# Side-chain replacements in a minibinder against an archaeal phosphatase

The starting design was an 88-residue minibinder, modelled with two helices and a loop lying against a phosphatase from Candidatus Micrarchaeota. All structures and changes in binding described here came from computation, not experiment.

Target sequence: MIKAIIFDFDGVIADSEPAHRKSFNITLKQLGITIPKKLYREKYVGLGSLSIMEDVFRTYNVKRSARFWVRKRMKVFRSLVRRGEVRPVKGFMKFNKLLDRIGMKKIIASGGYKANVSIMLKKLKLDKEFQFISREDVKNRKPNPEALLLAAKRLGVKPSECLVFEDSPYGVEAARRAGMRCVALTTSLDSSYFQRCCVVAKDFREVDLKFLRRMGYR

Starting binder: MKKKLTEDVVEAVASIIRDVTGKNPNASPEEKLKLVMEEMEKAGLGDYGEEFAKEFSKYPLDSPSHRDLVFHVGVPFAAKLRKAVKAQ

Structure prediction before any mutation:
């Protein structure tokens, strides 16, 4: 029986991938680099900022500190968030109200940095509703299940009692390794990127109480 | 002979990559690739294993940002195959 929901943040709660891509390109323009939209979708969605920056720097033979440039990118991203360039994924706010009404346990397990998750939660007026796990809380990144297992532990539930919402193949694989059921949202990638073993939905407009019962809620 | 590309073939290819990387978290990228190739050969999918190895060879083996490099390469590889099946 499903007793808890574990949400990824970017592309699941926050429709943030366009702002992430924009912040990389604003930052990388200083180095004469632009990441095409198609390349970003195909290669970088679901990866952490440092992984993306290191790959870009390797690809373009940039001899600079990727960590320093990640920090620059993070400042640009937060500026975009303050300007209102990040909104909730369609249907999320309604679904979140449903979870509160039925008393469902919920937590965020994000690969994002604490500062970025915090500012977006505050901008969306969700900062008092969710505890969250961020990049800094774990040693291992998705597809390693560490963050999801920590999330289940903090909620006091078994992995088999968790339903995970993800938008990336890395998160879907992390859920599989954790022994958790998973819904993949096509907010960032089309369905061809997802394993047959996960349920696919477009966004939260397709996720209601009837959907939760099909996933194993009473 | 290359096994005909079907939905079941694509999912078998993807499953081998997932299972090898999931069962061998501490193995090097080279060791994981070798295991993937061996499992592909056992399953009659050796030609797809060779295609995967060619894609894998485009990445530096010492890529510190890709802690599971074989899985990382496998994601777009499987997606390409799924799209190819749908285009038939």
């Amino acid at each position: 029986m499903i007793k808890a929901i574990i949400f990824d943040f970017d592309g699941v709660i926050a429709d943030s991938e366009p702002a992430h891509r924009k912040s990389f390109n604003i930052t990388l323009k200083q180095l004469g680099i632009t990441i095409p939209k198609k390349l970003y979708r195909e290669k970088y969605v679901g990866l952490g900022s440092l992984s993306i920056m290191e790959d870009v720097f390797r690809t373009y033979n940039v001899k600079r500190s990727a960590r320093f440039w990640v920090r620059k990118r993070m400042k640009v991203f937060r500026s975009l968030v303050r300007r209102g360039e990040v909104r909730p994924v369609k249907g999320f706010m309604k679904f979140n109200k449903l979870l509160d009404r039925i008393g469902m346990k919920k937590i965020i397990a994000s690969g994002g940095y604490k500062a970025n998750v915090s500012i977006m939660l505050k901008k969306l007026k969700l900062d008092k509703e969710f505890q969250f796990i961020s990049r800094e809380d774990v040693k291992n990144r998705k597809p390693n299940p560490e963050a999801l297992l920590l999330a289940a532990k903090r909620l006091g539930v078994k992995p088999s009692e968790c339903l995970v919402f993800e938008d990336s193949p890395y998160g879907v694989e992390a859920a599989r390794r954790a022994g958790m059921r998973c819904v993949a949202l096509t907010t960032s990638l089309d369905s061809s990127y997802f394993q047959r073993c996960c349920v696919v939905a477009k966004d939260f407009r397709e996720v209601d109480l009837k959907f939760l019962r099909r996933m194993g809620y009473r | 002979m290359k096994k005909k590309l079907t939905e079941d073939v694509v999912e078998a290819v993807a499953s081998i990559i997932r299972d090898v990387t999931g069962k061998n978290p501490n193995a090097s990228p080279e060791e994981k690739l070798k295991l993937v190739m061996e499992e592909m050969e056992k399953a009659g999918l050796g030609d797809y294993g060779e295609e995967f190895a060619k894609e894998f060879s485009k990445y530096p083996l010492d890529s510190p940002s890709h802690r599971d490099l074989v899985f990382h390469v496998g994601v777009p590889f499987a997606a390409k195959l799924r799209k190819a099946v749908k285009a038939q």

On binder helix 1, Asp8 and Asp19 formed salt bridges with target Arg196 and Arg176. Helix 4 set Phe71 among the target's Pro143, Pro169, Tyr170 and Glu173, and ended with Arg82 and Lys83 beside target Ser192. The loop preceding helix 4 ran along the target helix carrying Ser51, Asp55 and Arg58.

## Design 1: F71L

F71L, in helix 4, was predicted to weaken binding relative to the start. Leucine still reached target Pro143 and Glu173 but lost Pro169 and Tyr170, suggesting that it was too small to cover this patch. A new salt bridge from binder Asp62 to target Arg58 did not compensate.

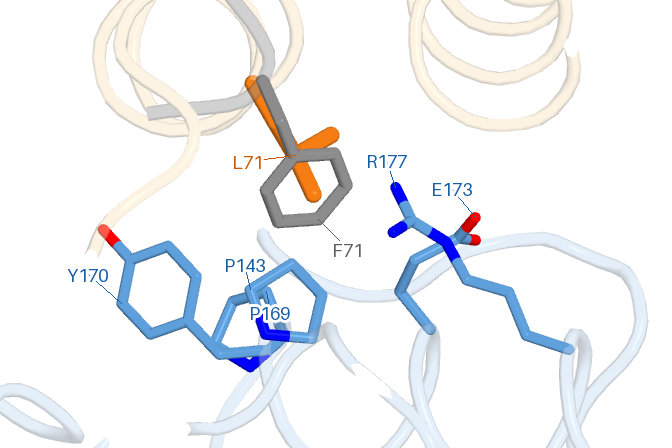
F71L, with the old side chain gray, the new one orange, and target residues including Pro143, Pro169 and Tyr170 blue. The close-ups each come from a single predicted structure, whose polar contacts are dashed; some don't hold up in repeat predictions, and the text doesn't count them.

## Design 2: D68L

The loop replacement D68L also weakened predicted binding. Aspartate had paired with target Arg177, whereas leucine only grazed target Leu47. Despite some gains elsewhere, binder His72 lost its hydrogen bond to target Tyr170, so the salt bridge may help seat helix 4.

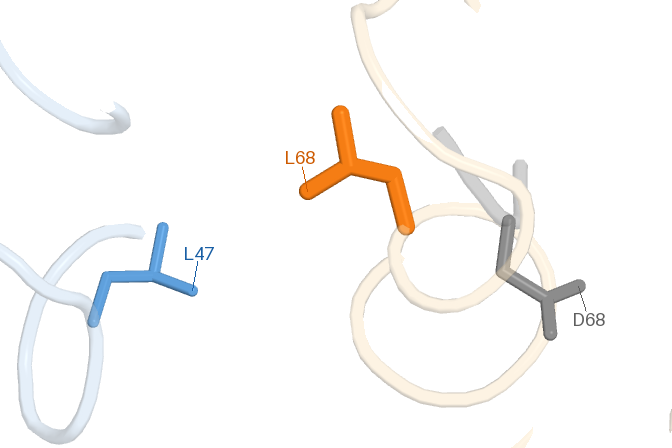
D68L near target Leu47, with the old binder superposed on the new pose.

## Design 3: E11V

E11V, in helix 1, was predicted to weaken binding greatly. Glutamate had lain against target Arg196; with valine, the binder could not be placed reliably. A long acidic side chain probably suits that arginine better than a short, branched, nonpolar one.

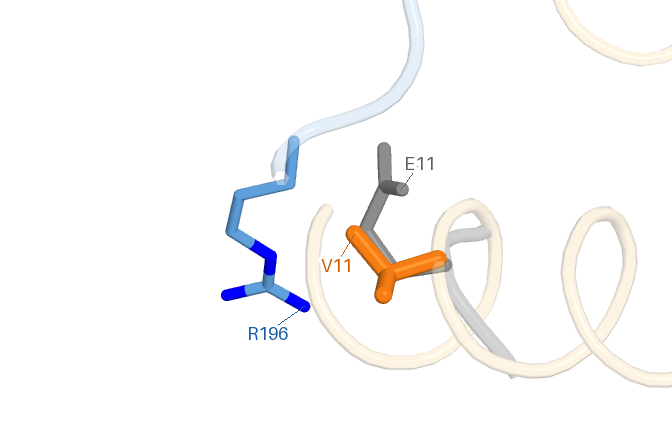
E11V near target Arg196, with the variant superposed on the earlier pose.

## Design 4: D19K

Predicted binding fell with D19K, a charge reversal in helix 1. The salt bridge to target Arg176 disappeared, and lysine, presumably repelled by the arginine, found no lasting partner.

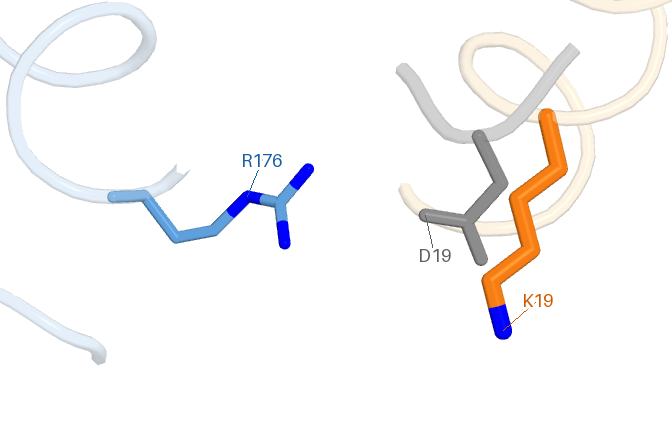
D19K beside target Arg176.

## Design 5: F71Y

F71Y was predicted to weaken binding. The ring stayed against target Pro143, Tyr170 and Glu173, but a hydrogen bond to the Pro169 backbone replaced the packing on that residue. That bond may not have repaid the cost of taking a hydroxyl out of water.

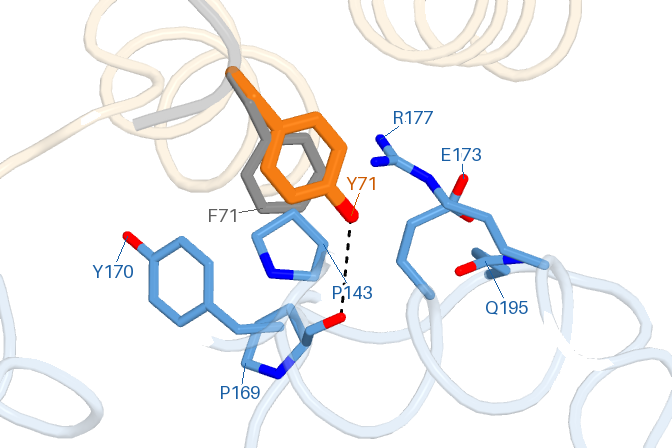
F71Y among target Pro143, Pro169, Tyr170 and Glu173.

## Design 6: P64W

P64W, in the loop, left predicted binding about the same, so the start remained the running best. Proline had skimmed target Glu54, Arg58 and Arg141, while tryptophan lay against Lys43, Tyr44, Leu47 and Asp55. The contacts do not explain why this broader footprint brought no benefit.

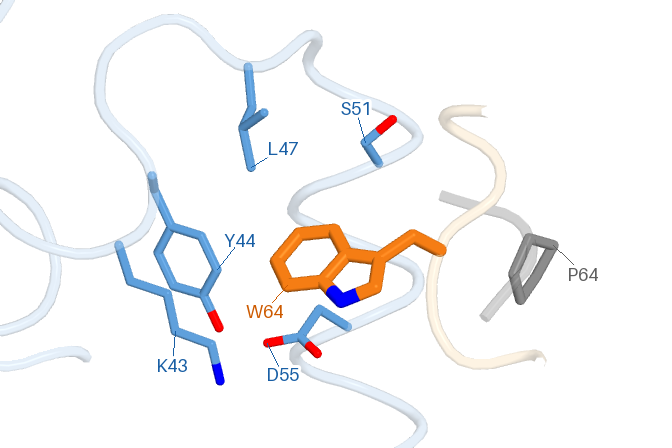
P64W near target Lys43, Tyr44, Leu47 and Asp55, with the old binder superposed on the new pose.

## Design 7: K83R

K83R, in helix 4, was predicted to strengthen binding and became the running best. Lysine's salt bridge to target Asp190 gave way to a hydrogen bond from arginine to target Ser192. Binder Ala14, Ser15 and Arg82 also gained contacts with target Gln195, so the benefit may reflect better seating of both helices.

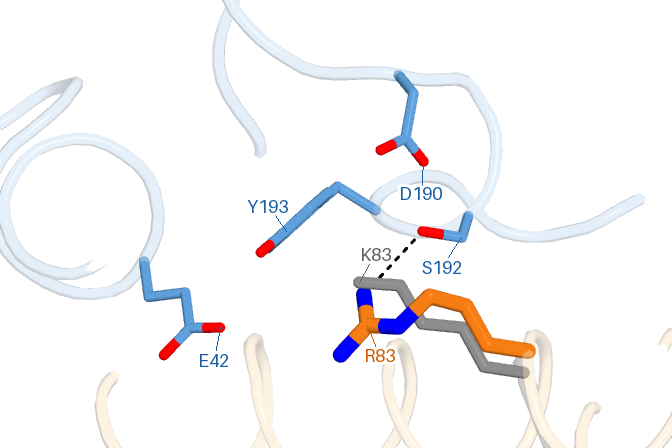
K83R beside target Asp190, Ser192 and Tyr193.

## Design 8: R83A

R83A sharply weakened predicted binding against the new running best. Alanine lost the hydrogen bond to target Ser192, and binder helix 1 shed contacts with target Gln195 and Arg196. This again suggested that a long polar side chain here steadies the neighbouring interface.

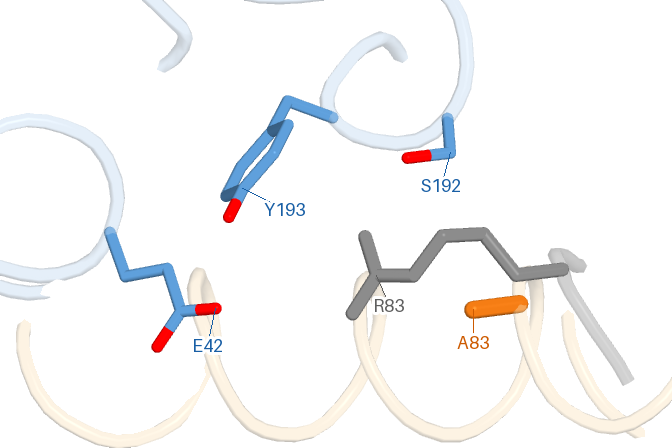
R83A near target Glu42, Ser192 and Tyr193.

## Design 9: G22I

G22I, in helix 1, was predicted to weaken binding severely. Both residues made only glancing contact with target Glu173, Arg176 and Arg177, although binder Arg18 no longer rested on target Gln195. The contacts explain little of so large a loss; glycine may allow a backbone shape that isoleucine resists.

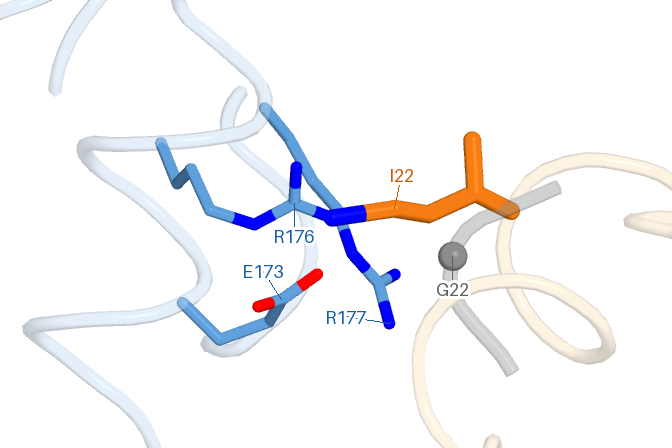
G22I near target Glu173, Arg176 and Arg177.

## Design 10: A79Q

A large drop in predicted binding followed A79Q in helix 4. Alanine had nestled against target Ser192 and Tyr193. Glutamine hydrogen-bonded to the Tyr193 backbone and other contacts appeared, but binder Glu7 and Glu11 lost interactions with target Arg196. The extra bulk probably shifted the binder at the expense of helix 1.

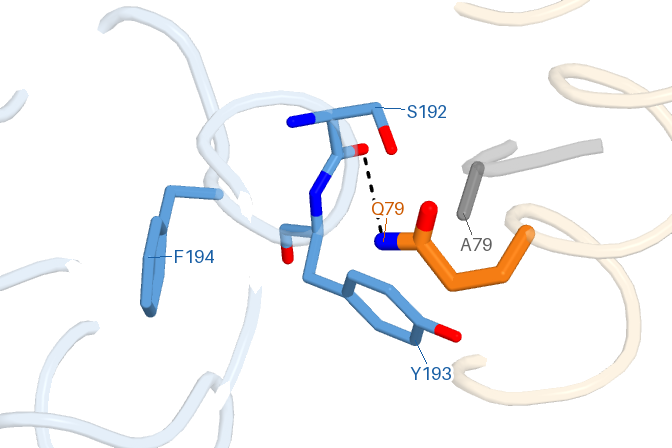
A79Q beside target Ser192, Tyr193 and Phe194.

## Design 11: R82D

R82D, also in helix 4, was predicted to weaken binding greatly. Arginine had hydrogen-bonded to the backbone of target Ser192 and Phe194 and leaned on Gln195; the variant had no dependable docking position. Aspartate, short and unable to donate those bonds, likely removed an anchor.

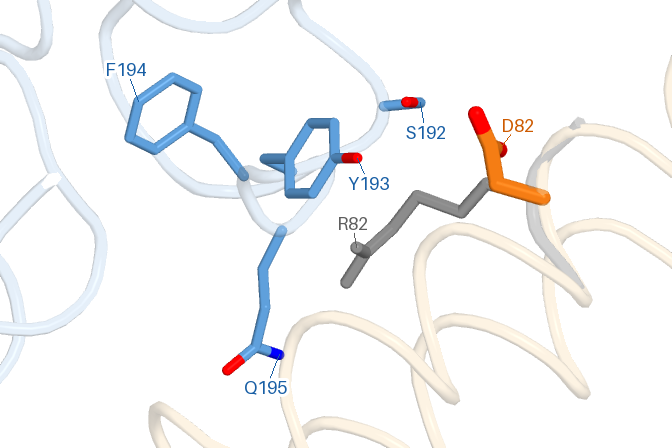
R82D near target Ser192, Phe194 and Gln195, with the variant superposed on the earlier pose.

## Design 12: R67P

The loop replacement R67P strengthened predicted binding and joined K83R in the running best. The binder's arginine had sat close to the positive charges of target Arg135 and Arg141. Proline kept the contact with Arg141, plausibly relieving repulsion and perhaps stiffening the loop.

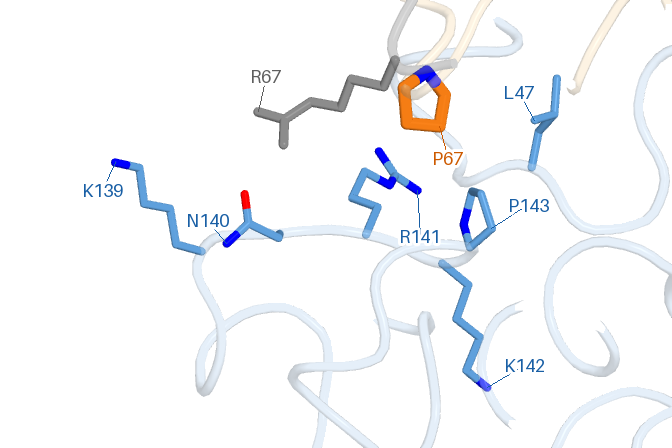
R67P near target Arg141, Lys142 and Pro143.

## Design 13: V75A

Against that running best, V75A in helix 4 was predicted to weaken binding. Both side chains touched target Pro169, and the variant gained contacts elsewhere, so the cause was not evident. Alanine may simply bury less of the proline ring.

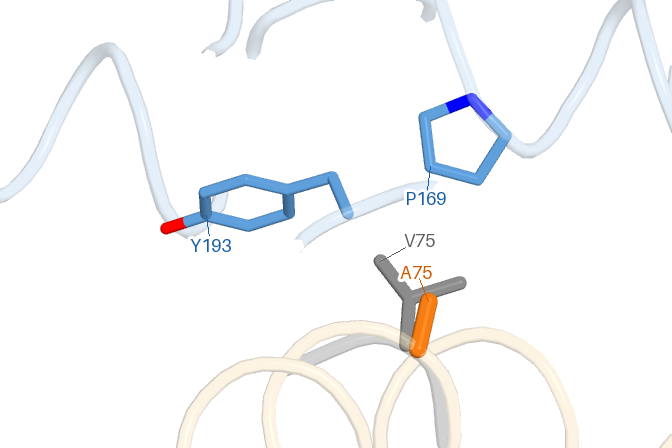
V75A near target Pro169 and Tyr193.

## Design 14: E7D

E7D, in helix 1, made little difference to predicted binding and was not kept. The shorter acid gave up the salt bridge and only brushed target Arg196, suggesting that this particular pairing was dispensable.

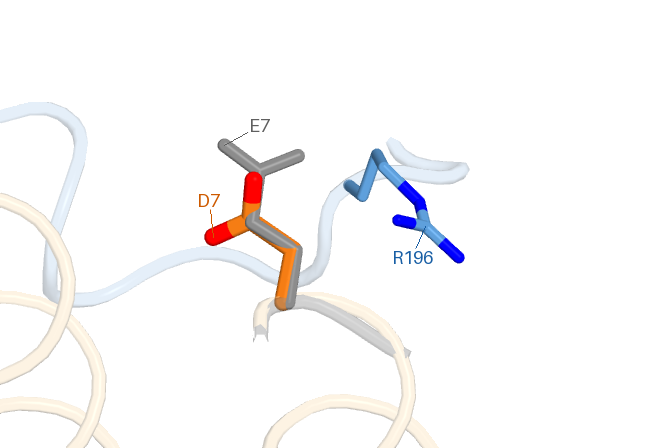
E7D beside target Arg196.

## Design 15: H66I

Predicted binding was essentially unchanged by H66I, and the running best stood. The loop histidine had only grazed target Leu47, and isoleucine made no consistent contact, so there was apparently little to lose.

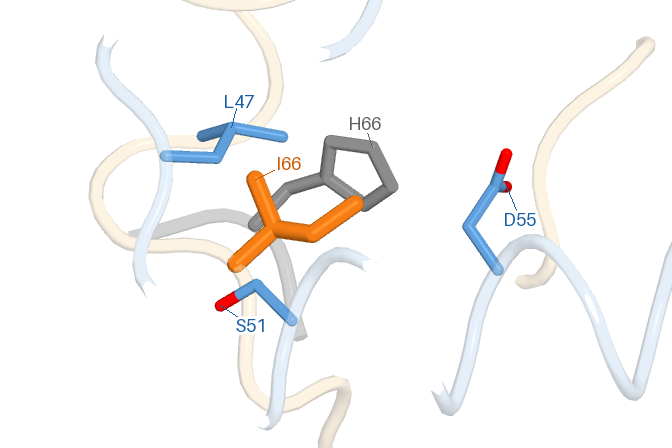
H66I near target Leu47, Ser51 and Asp55.

## Design 16: D8Q

D8Q, in helix 1, was predicted to weaken binding. Neutral glutamine lost the salt bridge to target Arg196, and binder Glu11 lost its hydrogen bond to target Gln195. This pairing seemed to matter more than that of neighbouring Glu7, although E7D had preserved the charge.

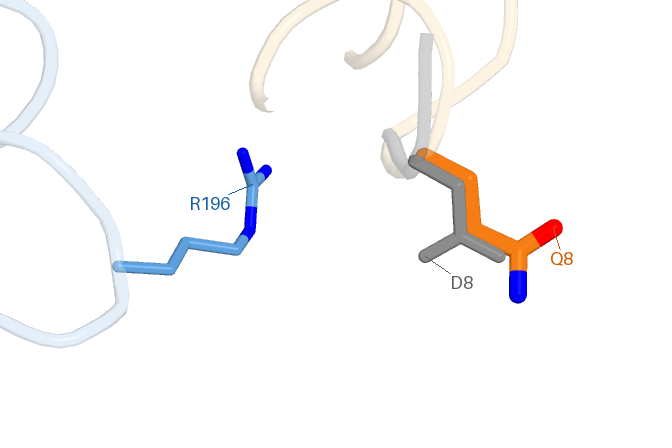
D8Q beside target Arg196.

## Design 17: P60T

P60T had no clear effect on predicted binding and was not carried forward. The loop proline had rested against target Arg58, which threonine scarcely reached, implying that this contact contributed little.

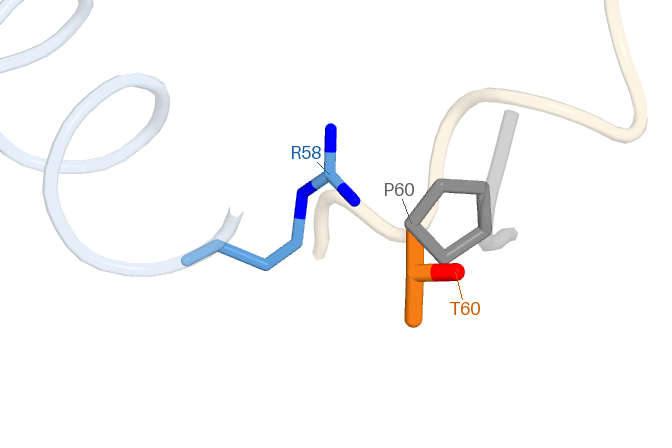
P60T beside target Arg58.

## Design 18: H66F

H66F was predicted to strengthen binding and became the running best. Where histidine had hardly met target Leu47, phenylalanine settled against both Leu47 and Asp55, and binder His72 gained contact with target Lys43. Since isoleucine had not helped, the reach and flat face of the phenyl ring probably mattered beyond hydrophobicity alone.

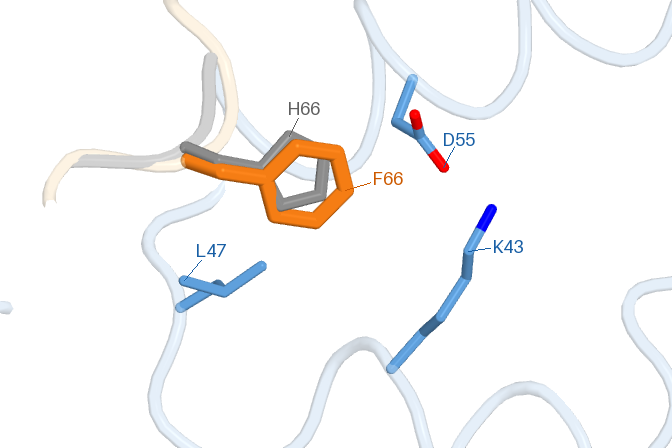
H66F beside target Lys43, Leu47 and Asp55.

## The final design and what the target wants

The best design overall was H66F/R67P/K83R, predicted to bind far more strongly than the start, with a confidently modelled interface.

Final binder: MKKKLTEDVVEAVASIIRDVTGKNPNASPEEKLKLVMEEMEKAGLGDYGEEFAKEFSKYPLDSPSFPDLVFHVGVPFAAKLRRAVKAQ

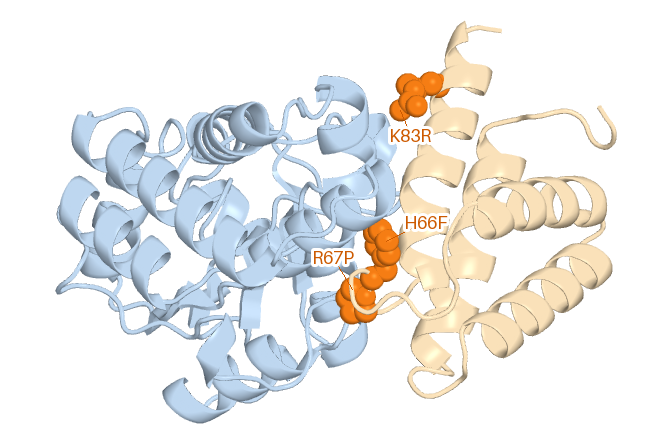
The whole final complex, with the target pale blue, the binder pale orange and the H66F/R67P/K83R side chains as orange spheres.

The predictions favor a binder that meets this target's arginines with acids: Asp8 and Glu11 at target Arg196, Asp19 toward Arg176, and Asp68 at Arg177. On binder helix 4, they favor Phe71 and Val75 over the patch around target Pro169, a small Ala79 against target Tyr193, and arginines at 82 and 83 donating hydrogen bonds around target Ser192. In the binder loop, they favor phenylalanine at 66 against target Leu47 and an uncharged proline at 67 beside target Arg141.

They argue against removing those acids, placing positive charge at binder positions 19 or 67, adding bulk at 22 or 79, shortening 75, 82 or 83, and exchanging Phe71 for leucine or tyrosine. Binder positions 7, 60 and 64 each tolerated the one replacement tried, without predicted gain.